Designing a nanobody against RNA 2',3'-cyclic phosphodiesterase

The target is RNA 2',3'-cyclic phosphodiesterase from Oceanisphaera avium.

Target sequence: MGLSCDYSRLFLAFPATELSESLSLLQDQLALPGRRVPVHQFHLTLRFLGALTPTQFDSLHRQLSGVRLAKFHLRLDNLGYFPKAQVAWLGPTRVPTALSTLYQELLLRCASLRLAKPHKAYRPHVSVYRNTPAPPRITISPLAFSPPYLALYNSTASEQGVHYEELARWPLVKS

Starting nanobody, numbered sequentially along the chain: QVQLQESGGGLVQPGGSLRLSCAASGTNVNSDDMGWYRQAPGKERELVASINAEDYPDYAESVEGRFTISRDNVKNTLYLQMNSLKPEDTAMYYCRDFEYGSWGQGTQVTVSS

Predicted structure:
């Protein structure tokens, strides 16, 4: 039995809960106006999926469950900013090959399921502030990020803001 | 404090086009995940298009290839371009800001011959 079609804002991401203290300290140091990302929402997105039909969901779930997902280590050493979106983030200067390979593999699988293509090159990052002006240039102590699993989330909205419900997870394993 | 106001609805013949606008205040439309819903009489609201802060659009299967969601940072406005309209697209269309849970008041689209 497949999932209900009520799941309309799906995305694949690596939860960044291991970094919550360090990211909160960075948020304190920056003290930017706008919205601080809540500590329970820190994550590094692999791919936004949107709405999936039950067939698309089941096929993607089976495919991810049937492959080994390689562990990677990420060095978050760049405080960046998307000026159009007004989002401040922390990300790597260099993307590990395992992560870029996983992303490219996922692009092919999503294309075979007729999912819309992303319009931009993949830039992995962890958002720390939204609706904010550009942060000042500061020296960042690099953060090591070695997520233990990939998760599938559904994003739901309420009067209290956005909530991420985890629907599935897949461990990342040594190669 | 976030306010959304839709416009651009109207009466149109099958096969026609409309562009809906959603003017926002109290937030930057490019910072937030945003969406368009519709509600036909006697039915529940359904999400027809969304766009996340990374400009990734997504569409309900019933409108894929016909509708395009976009936004303009300068005007702080979300758009829904609706082409090849069908009678089943007749509904009240609502803009939503997912980060605040805010809704607009709606704009009526009626597709009939």
């Amino acid at each position: 039995m497949g999932l209900s079609c009520d799941y309309s804002r799906l995305f694949l991401a690596f939860p960044a809960t291991e970094l919550s203290e360090s990211l909160s300290l960075l948020q304190d140091q920056l003290a930017l106006p706008g919205r601080r990302v809540p500590v329970h929402q820190f994550h590094l997105t692999l791919r936004f999926l949107g709405a999936l039909t039950p067939t698309q969901f089941d096929s993607l779930h089976r495919q991810l469950s049937g492959v080994r997902l390689a562990k990677f280590h990420l060095r978050l050493d760049n405080l960046g900013y998307f000026p159009k979106a007004q989002v401040a983030w922390l990300g790597p200067t260099r993307v590990p090959t395992a992560l870029s390979t996983l992303y490219q593999e996922l692009l092919l699988r999503c294309a075979s399921l007729r999912l819309a293509k992303p319009h931009k090159a993949y830039r992995p990052h962890v958002s720390v502030y939204r609706n904010t002006p550009a942060p000042p240039r500061i020296t960042i102590s690099p953060l090591a990020f070695s997520p233990p699993y990939l998760a599938l989330y559904n994003s739901t909205a309420s009067e209290q803001g956005v909530h991420y419900e985890e629907l599935a997870r897949w461990p990342l394993v040594k190669s | 404090q976030v306010q959304l106001q839709e416009s651009g609805g109207g009466l149109v013949q099958p096969g026609g086009s409309l562009r809906l606008s959603c003017a926002a205040s109290g937030t930057n439309v490019n910072s937030d995940d945003m969406g368009w819903y519709r509600q036909a009489p006697g039915k529940e609201r359904e999400l027809v298009a969304s766009i996340n802060a990374e400009d990734y659009p997504d569409y309900a299967e019933s409108v894929e290839g016909r509708f395009t969601i976009s936004r303009d940072n300068v005007k702080n406005t979300l758009y829904l371009q609706m082409n090849s309209l069908k009678p089943e697209d007749t509904a009240m269309y609502y803009c939503r800001d997912f980060e605040y849970g805010s809704w607009g008041q709606g704009t009526q689209v009626t597709v009939s011959s």

All structures and binding outcomes here are predictions, with no experimental measurements behind them.

The binder's Y100, in CDR3, packs against the target's R35. Is binding gained or reduced with Y100D? Reduced, by prediction, so the starting design remains the incumbent, the best so far. The variant has no reliable modelled pose. Aspartate could pair with arginine, but losing the ring's broad surface may matter more.

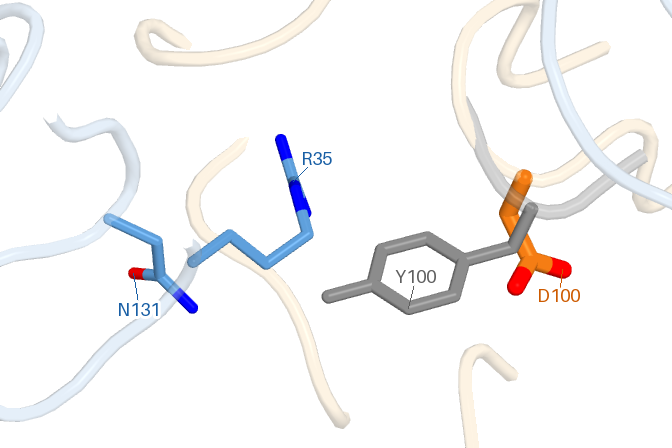
Y100D beside the target's R35 and N131, with the old side chain gray, the new one orange and target residues blue. Dashes in these pictures mark polar contacts in a single prediction; only those that persist from model to model count as bonds in the text.

The binder's A53, in CDR2, grazes the target's A85 and R130, while its F98, in CDR3, rests on the target's R9 and A157. How does A53G+F98M rate as a modification? Most likely harmful to predicted binding. No dependable pose emerges. A looser backbone or the missing aromatic ring could be responsible, and this step cannot separate them.

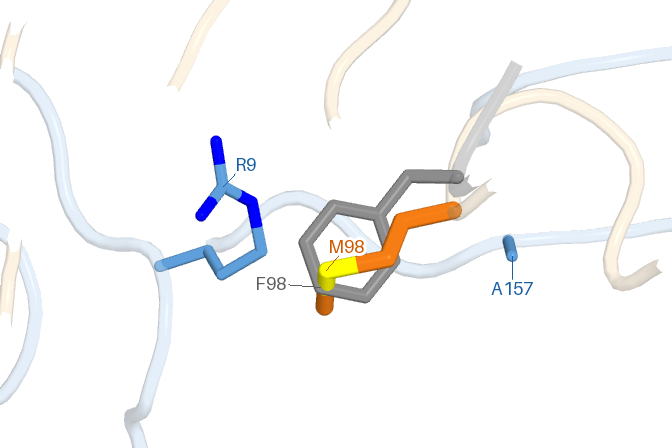
F98M with the target's R9 and A157.

The binder's D58, in CDR2, packs on the target's G50 and hydrogen-bonds to the backbone of A51. Does the D58S variant represent an improvement? Yes, a large predicted improvement, and it becomes the incumbent. Serine keeps both contacts and adds a hydrogen bond to the target's S8 backbone. The binder's E54 and Y56 gain packing on the target's F48 and L49, respectively, though its S31 and D33 lose some contacts. A small, neutral hydroxyl probably fits this stretch of backbone better than a carboxylate.

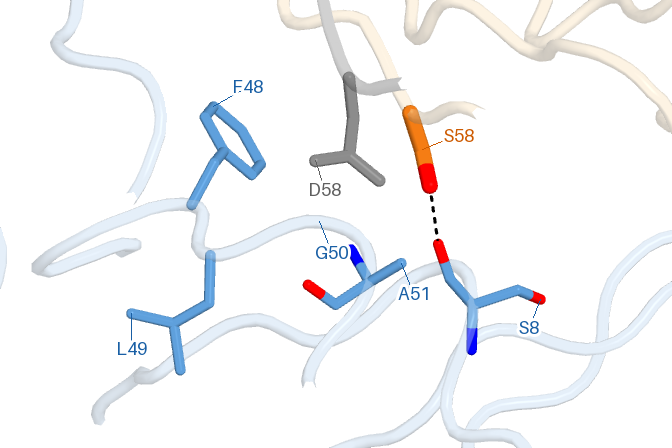
D58S with the target's S8, F48, L49, G50 and A51.

The binder's F98 still lies against the target's R9 and A157. Is binding gained or reduced with F98Y? Reduced, in the model. Tyrosine packs on the same residues, so the contacts do not explain the decline. Its hydroxyl may be awkward to accommodate.

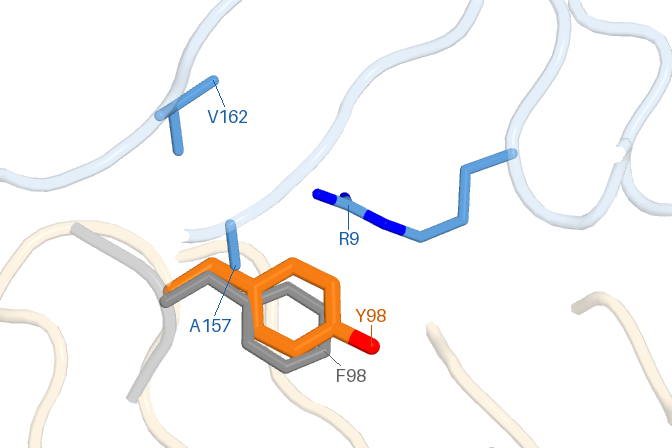
F98Y with the target's R9, A157 and V162.

In CDR1, the binder's N30 packs on the target's K84, and in CDR3 its F98 meets the target's R9 and A157. How does N30E+F98H rate? Harmful, most likely, going by the prediction. Glutamate stays on K84 without forming a salt bridge, and histidine keeps only A157. New contacts appear elsewhere, but the binder's Y56 loses hydrogen bonds to the target's R47 and A116. Either substitution could cause this rearrangement.

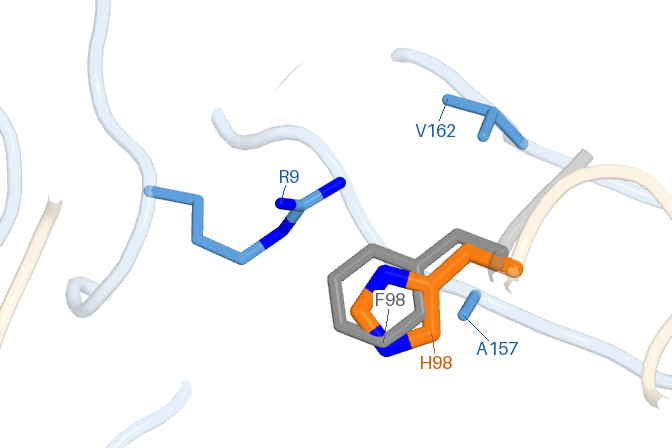
F98H with the target's R9, A157 and V162.

Does N30M, replacing the binder asparagine that lies on the target's K84, represent an improvement? No, a predicted regression. Methionine leaves K84 and only brushes the target's A85, Q86 and N131, while the binder's N28 stops packing on Q86. The greasy side chain seems to find little to hold on this largely polar patch.

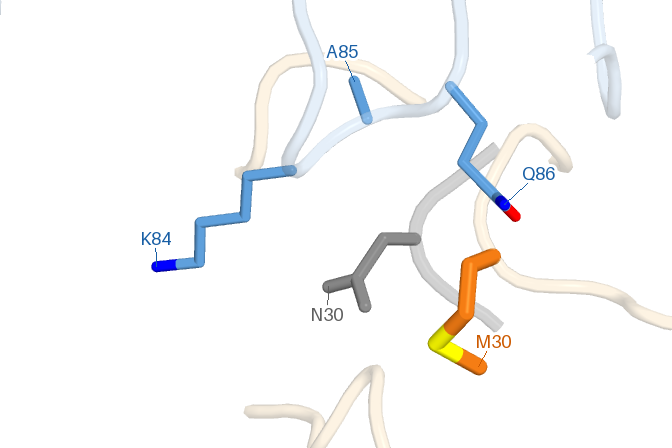
N30M with the target's K84, A85 and Q86.

Is binding gained or reduced with F98D, which replaces the binder ring lying on the target's R9 and A157? Sharply reduced, the model predicts. Aspartate keeps A157 and forms a salt bridge with R9, but the binder's D33 loses its own bridge to that arginine. The design apparently gives up a ring merely to move a charge pair.

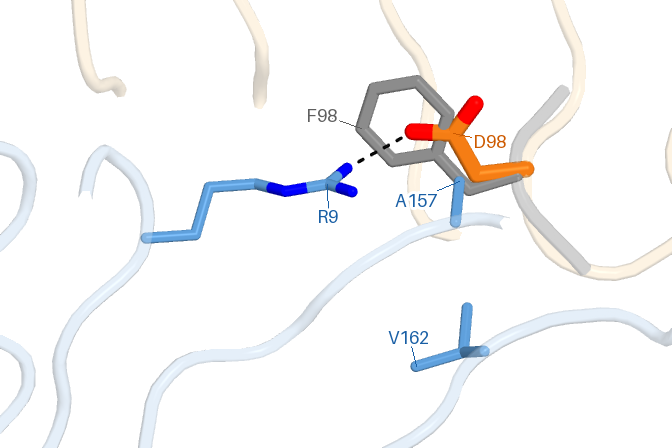
F98D with the target's R9, A157 and V162.

How does F98K rate, at that same binder position against the target's R9 and A157? Very harmful to expected binding. The variant cannot be placed with confidence. Lysine removes the ring and would bring positive charge near R9, a plausible source of repulsion.

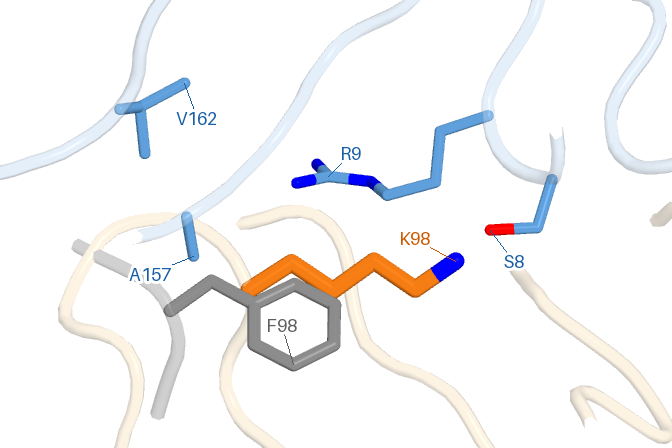
F98K with the target's S8, R9, A157 and V162.

The binder's A53 lightly touches the target's A85 and R130. Its Y56, also in CDR2, packs on the target's F48, L49 and A116, hydrogen-bonding to their backbones and to R47. Does A53S+Y56W represent an improvement? No; predicted binding is about the same, and the incumbent stays. Serine gains a hydrogen bond to R130. Tryptophan loses the tyrosine's hydrogen bonds but extends its packing to the target's R47, K117 and P118. The gains and losses may roughly cancel.

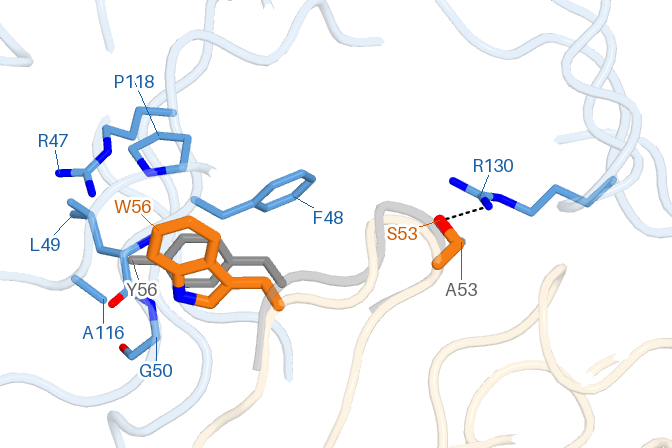
Y56W+A53S with the target's R47, F48, L49, G50, A116, P118 and R130.

The binder's S31, in CDR1, hydrogen-bonds to the target's A85 backbone and packs on N131. Its Y59, in CDR2, only skims the target's A51. Is binding gained or reduced with S31R+Y59F? Greatly reduced, by prediction. Phenylalanine remains peripheral, while arginine reaches the target's K84 backbone and lies across A85 and Q86. The binder's N28 loses Q86 and its N30 loses K84, although other hydrogen bonds form. Crowding of CDR1 is plausible, but neither substitution is tested alone.

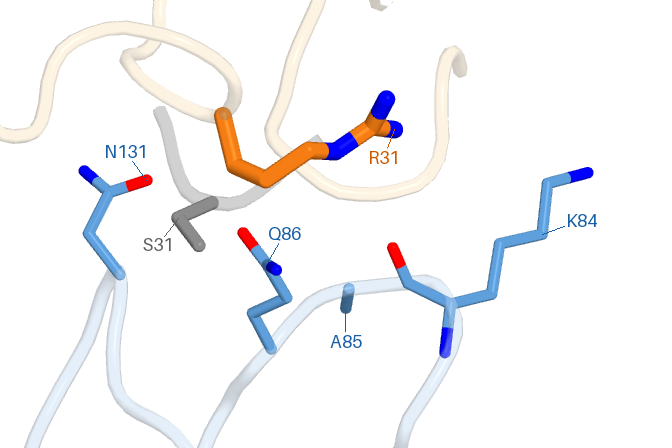
S31R with the target's K84, A85, Q86 and N131.

The binder's Y56 packs and hydrogen-bonds around the target's R47 to L49 and A116, and its S58 bonds to the target's S8 and A51 backbones. How does Y56F+S58N rate? Probably harmful, in the model. Asparagine preserves the serine's contacts. Phenylalanine packs on the target's F48, L49 and G50 but loses A116 and the hydrogen bonds. This suggests a role for the tyrosine hydroxyl, though the larger asparagine may also contribute.

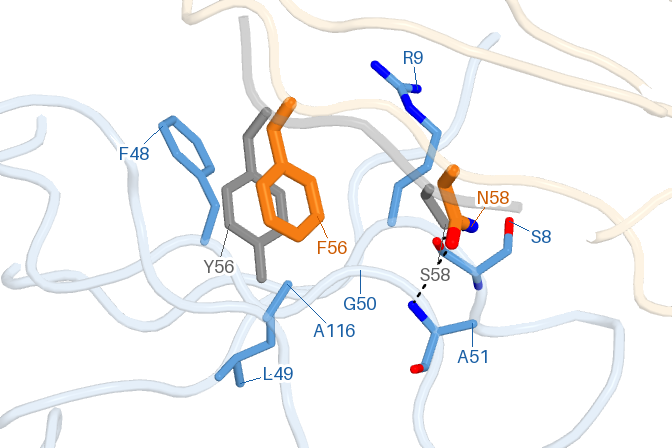
Y56F+S58N with the target's S8, R9, F48, L49, G50, A51 and A116.

The binder's D33, in CDR1, forms a salt bridge with the target's R9. Does D33S represent an improvement? No, a large predicted regression, with no trustworthy pose. Serine cannot balance the arginine's charge, so that pairing probably anchors the interface.

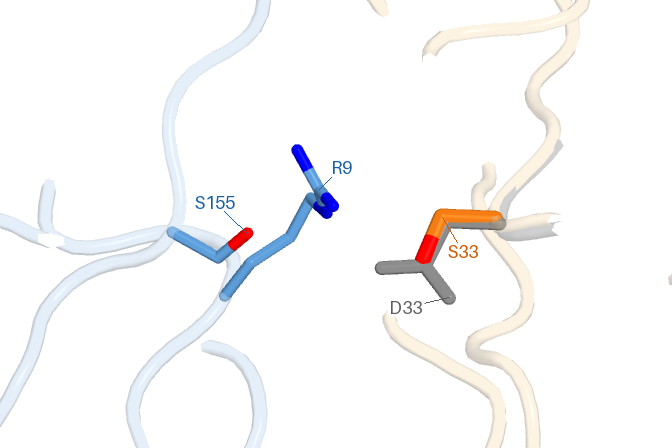
D33S, laid onto the incumbent's pose, with the target's R9 and S155.

The binder's T27, in CDR1, hardly reaches the target's N131, while its Y56 engages the target's R47, F48, L49 and A116. Is binding gained or reduced with T27Y+Y56M? Reduced, as computed. The new tyrosine is just as marginal, and methionine retains only packing on F48. Hydrogen bonds gained elsewhere apparently do not compensate, although the two substitutions' effects cannot be separated.

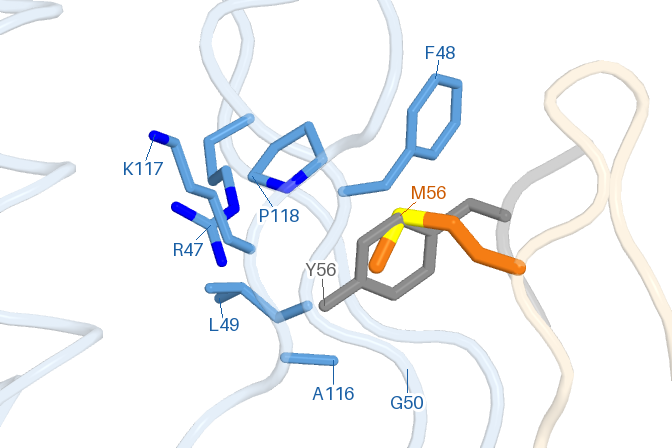
Y56M with the target's R47, F48, L49, G50, A116, K117 and P118.

The binder's D55, in CDR2, forms salt bridges with the target's K84 and K120, and its F98 covers the target's R9 and A157. How does D55Q+F98G rate? Most likely very harmful to modelled binding. No convincing pose results. Glutamine removes the charge and glycine the whole side chain, and either loss could be costly.

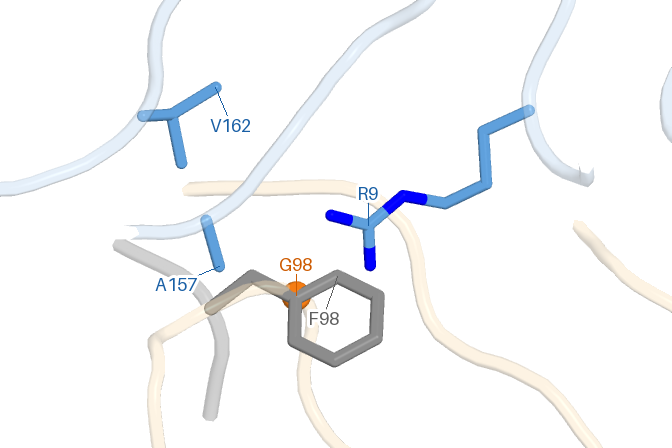
F98G with the target's R9, A157 and V162.

The binder's N30 sits against the target's K84, and its N52, in CDR2, against the target's F48. Does N30K+N52F represent an improvement? Yes, a predicted improvement, and this variant, which retains D58S, becomes the incumbent. Phenylalanine packs on the target's R9, F11 and F48, and the binder's D33 and S50 gain contacts with R9. Lysine packs on the target's A85 but sits near the like charge of K120, and the binder's D55 loses its bridge to the target's K84. Added aromatic packing may outweigh these costs, but neither substitution can be credited alone.

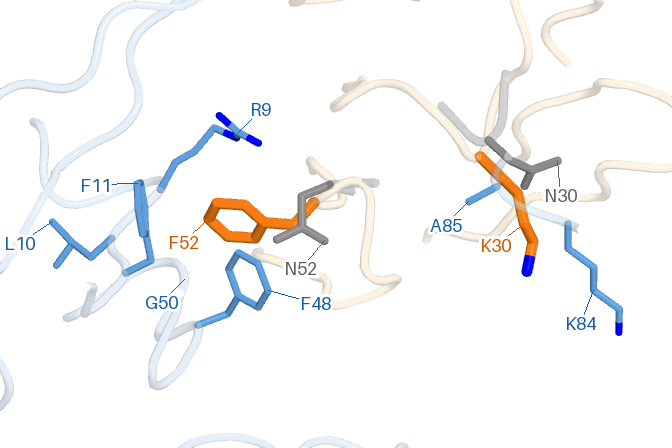
N52F+N30K with the target's R9, L10, F11, F48, G50, K84 and A85.

In CDR3, the binder's E99 packs on the target's R35 and V162 and forms a salt bridge with R35. Its G101 lies at the fringe of the target's S158 and E159. Is binding gained or reduced with E99Y+G101L? Heavily reduced, by prediction. Tyrosine keeps the packing without the bridge, and leucine packs on E159, while the binder's R96 loses the target's A157 and S158. Lost charge pairing, added bulk or both may be responsible.

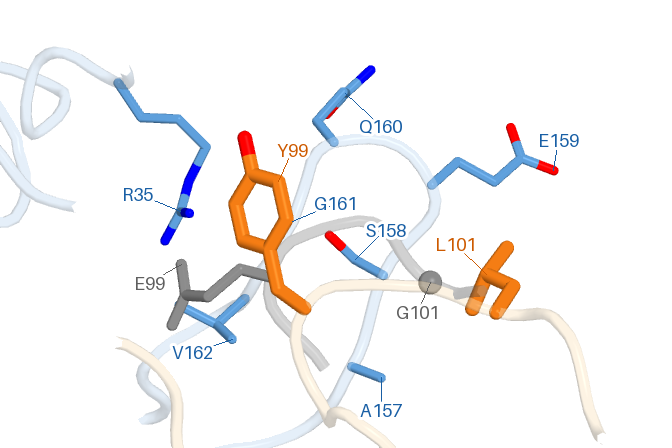
E99Y+G101L with the target's R35, A157, S158, E159, Q160, G161 and V162.

The best design overall is N30K+N52F+D58S, predicted to bind far better than the start, with a confidently modelled interface.

Final sequence: QVQLQESGGGLVQPGGSLRLSCAASGTNVKSDDMGWYRQAPGKERELVASIFAEDYPSYAESVEGRFTISRDNVKNTLYLQMNSLKPEDTAMYYCRDFEYGSWGQGTQVTVSS

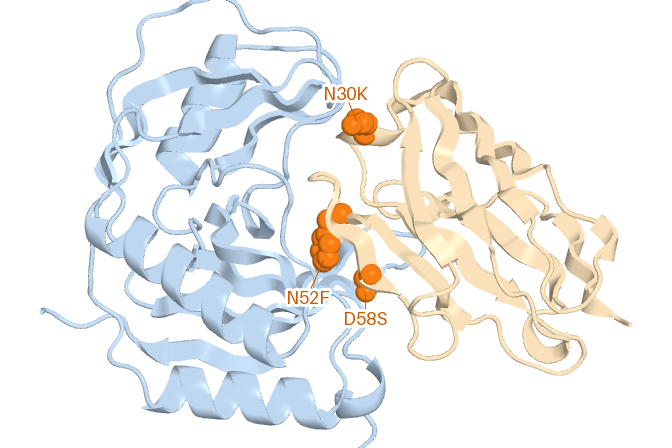
The final complex, with the target pale blue, the binder pale orange and side chains that differ from the start as orange spheres.

The predictions favor a binder that surrounds the target's R9 with both charge and rings: aspartate at binder position 33, phenylalanine at 98 and, as modelled alongside lysine at 30, phenylalanine at 52 reaching the target's F11 and F48. They favor serine over aspartate at binder position 58, against the target's S8 and A51 backbones. Position 56 appears to suit tyrosine, or possibly tryptophan, against the target's F48, L49 and A116.

On evidence from paired substitutions, they also favor keeping the binder's S31 small and its D55 and E99 acidic, facing the target's K120 and R35, respectively. They argue against removing the charge at binder position 33, methionine at 30, aspartate at 100 and replacing F98, especially with a charged residue.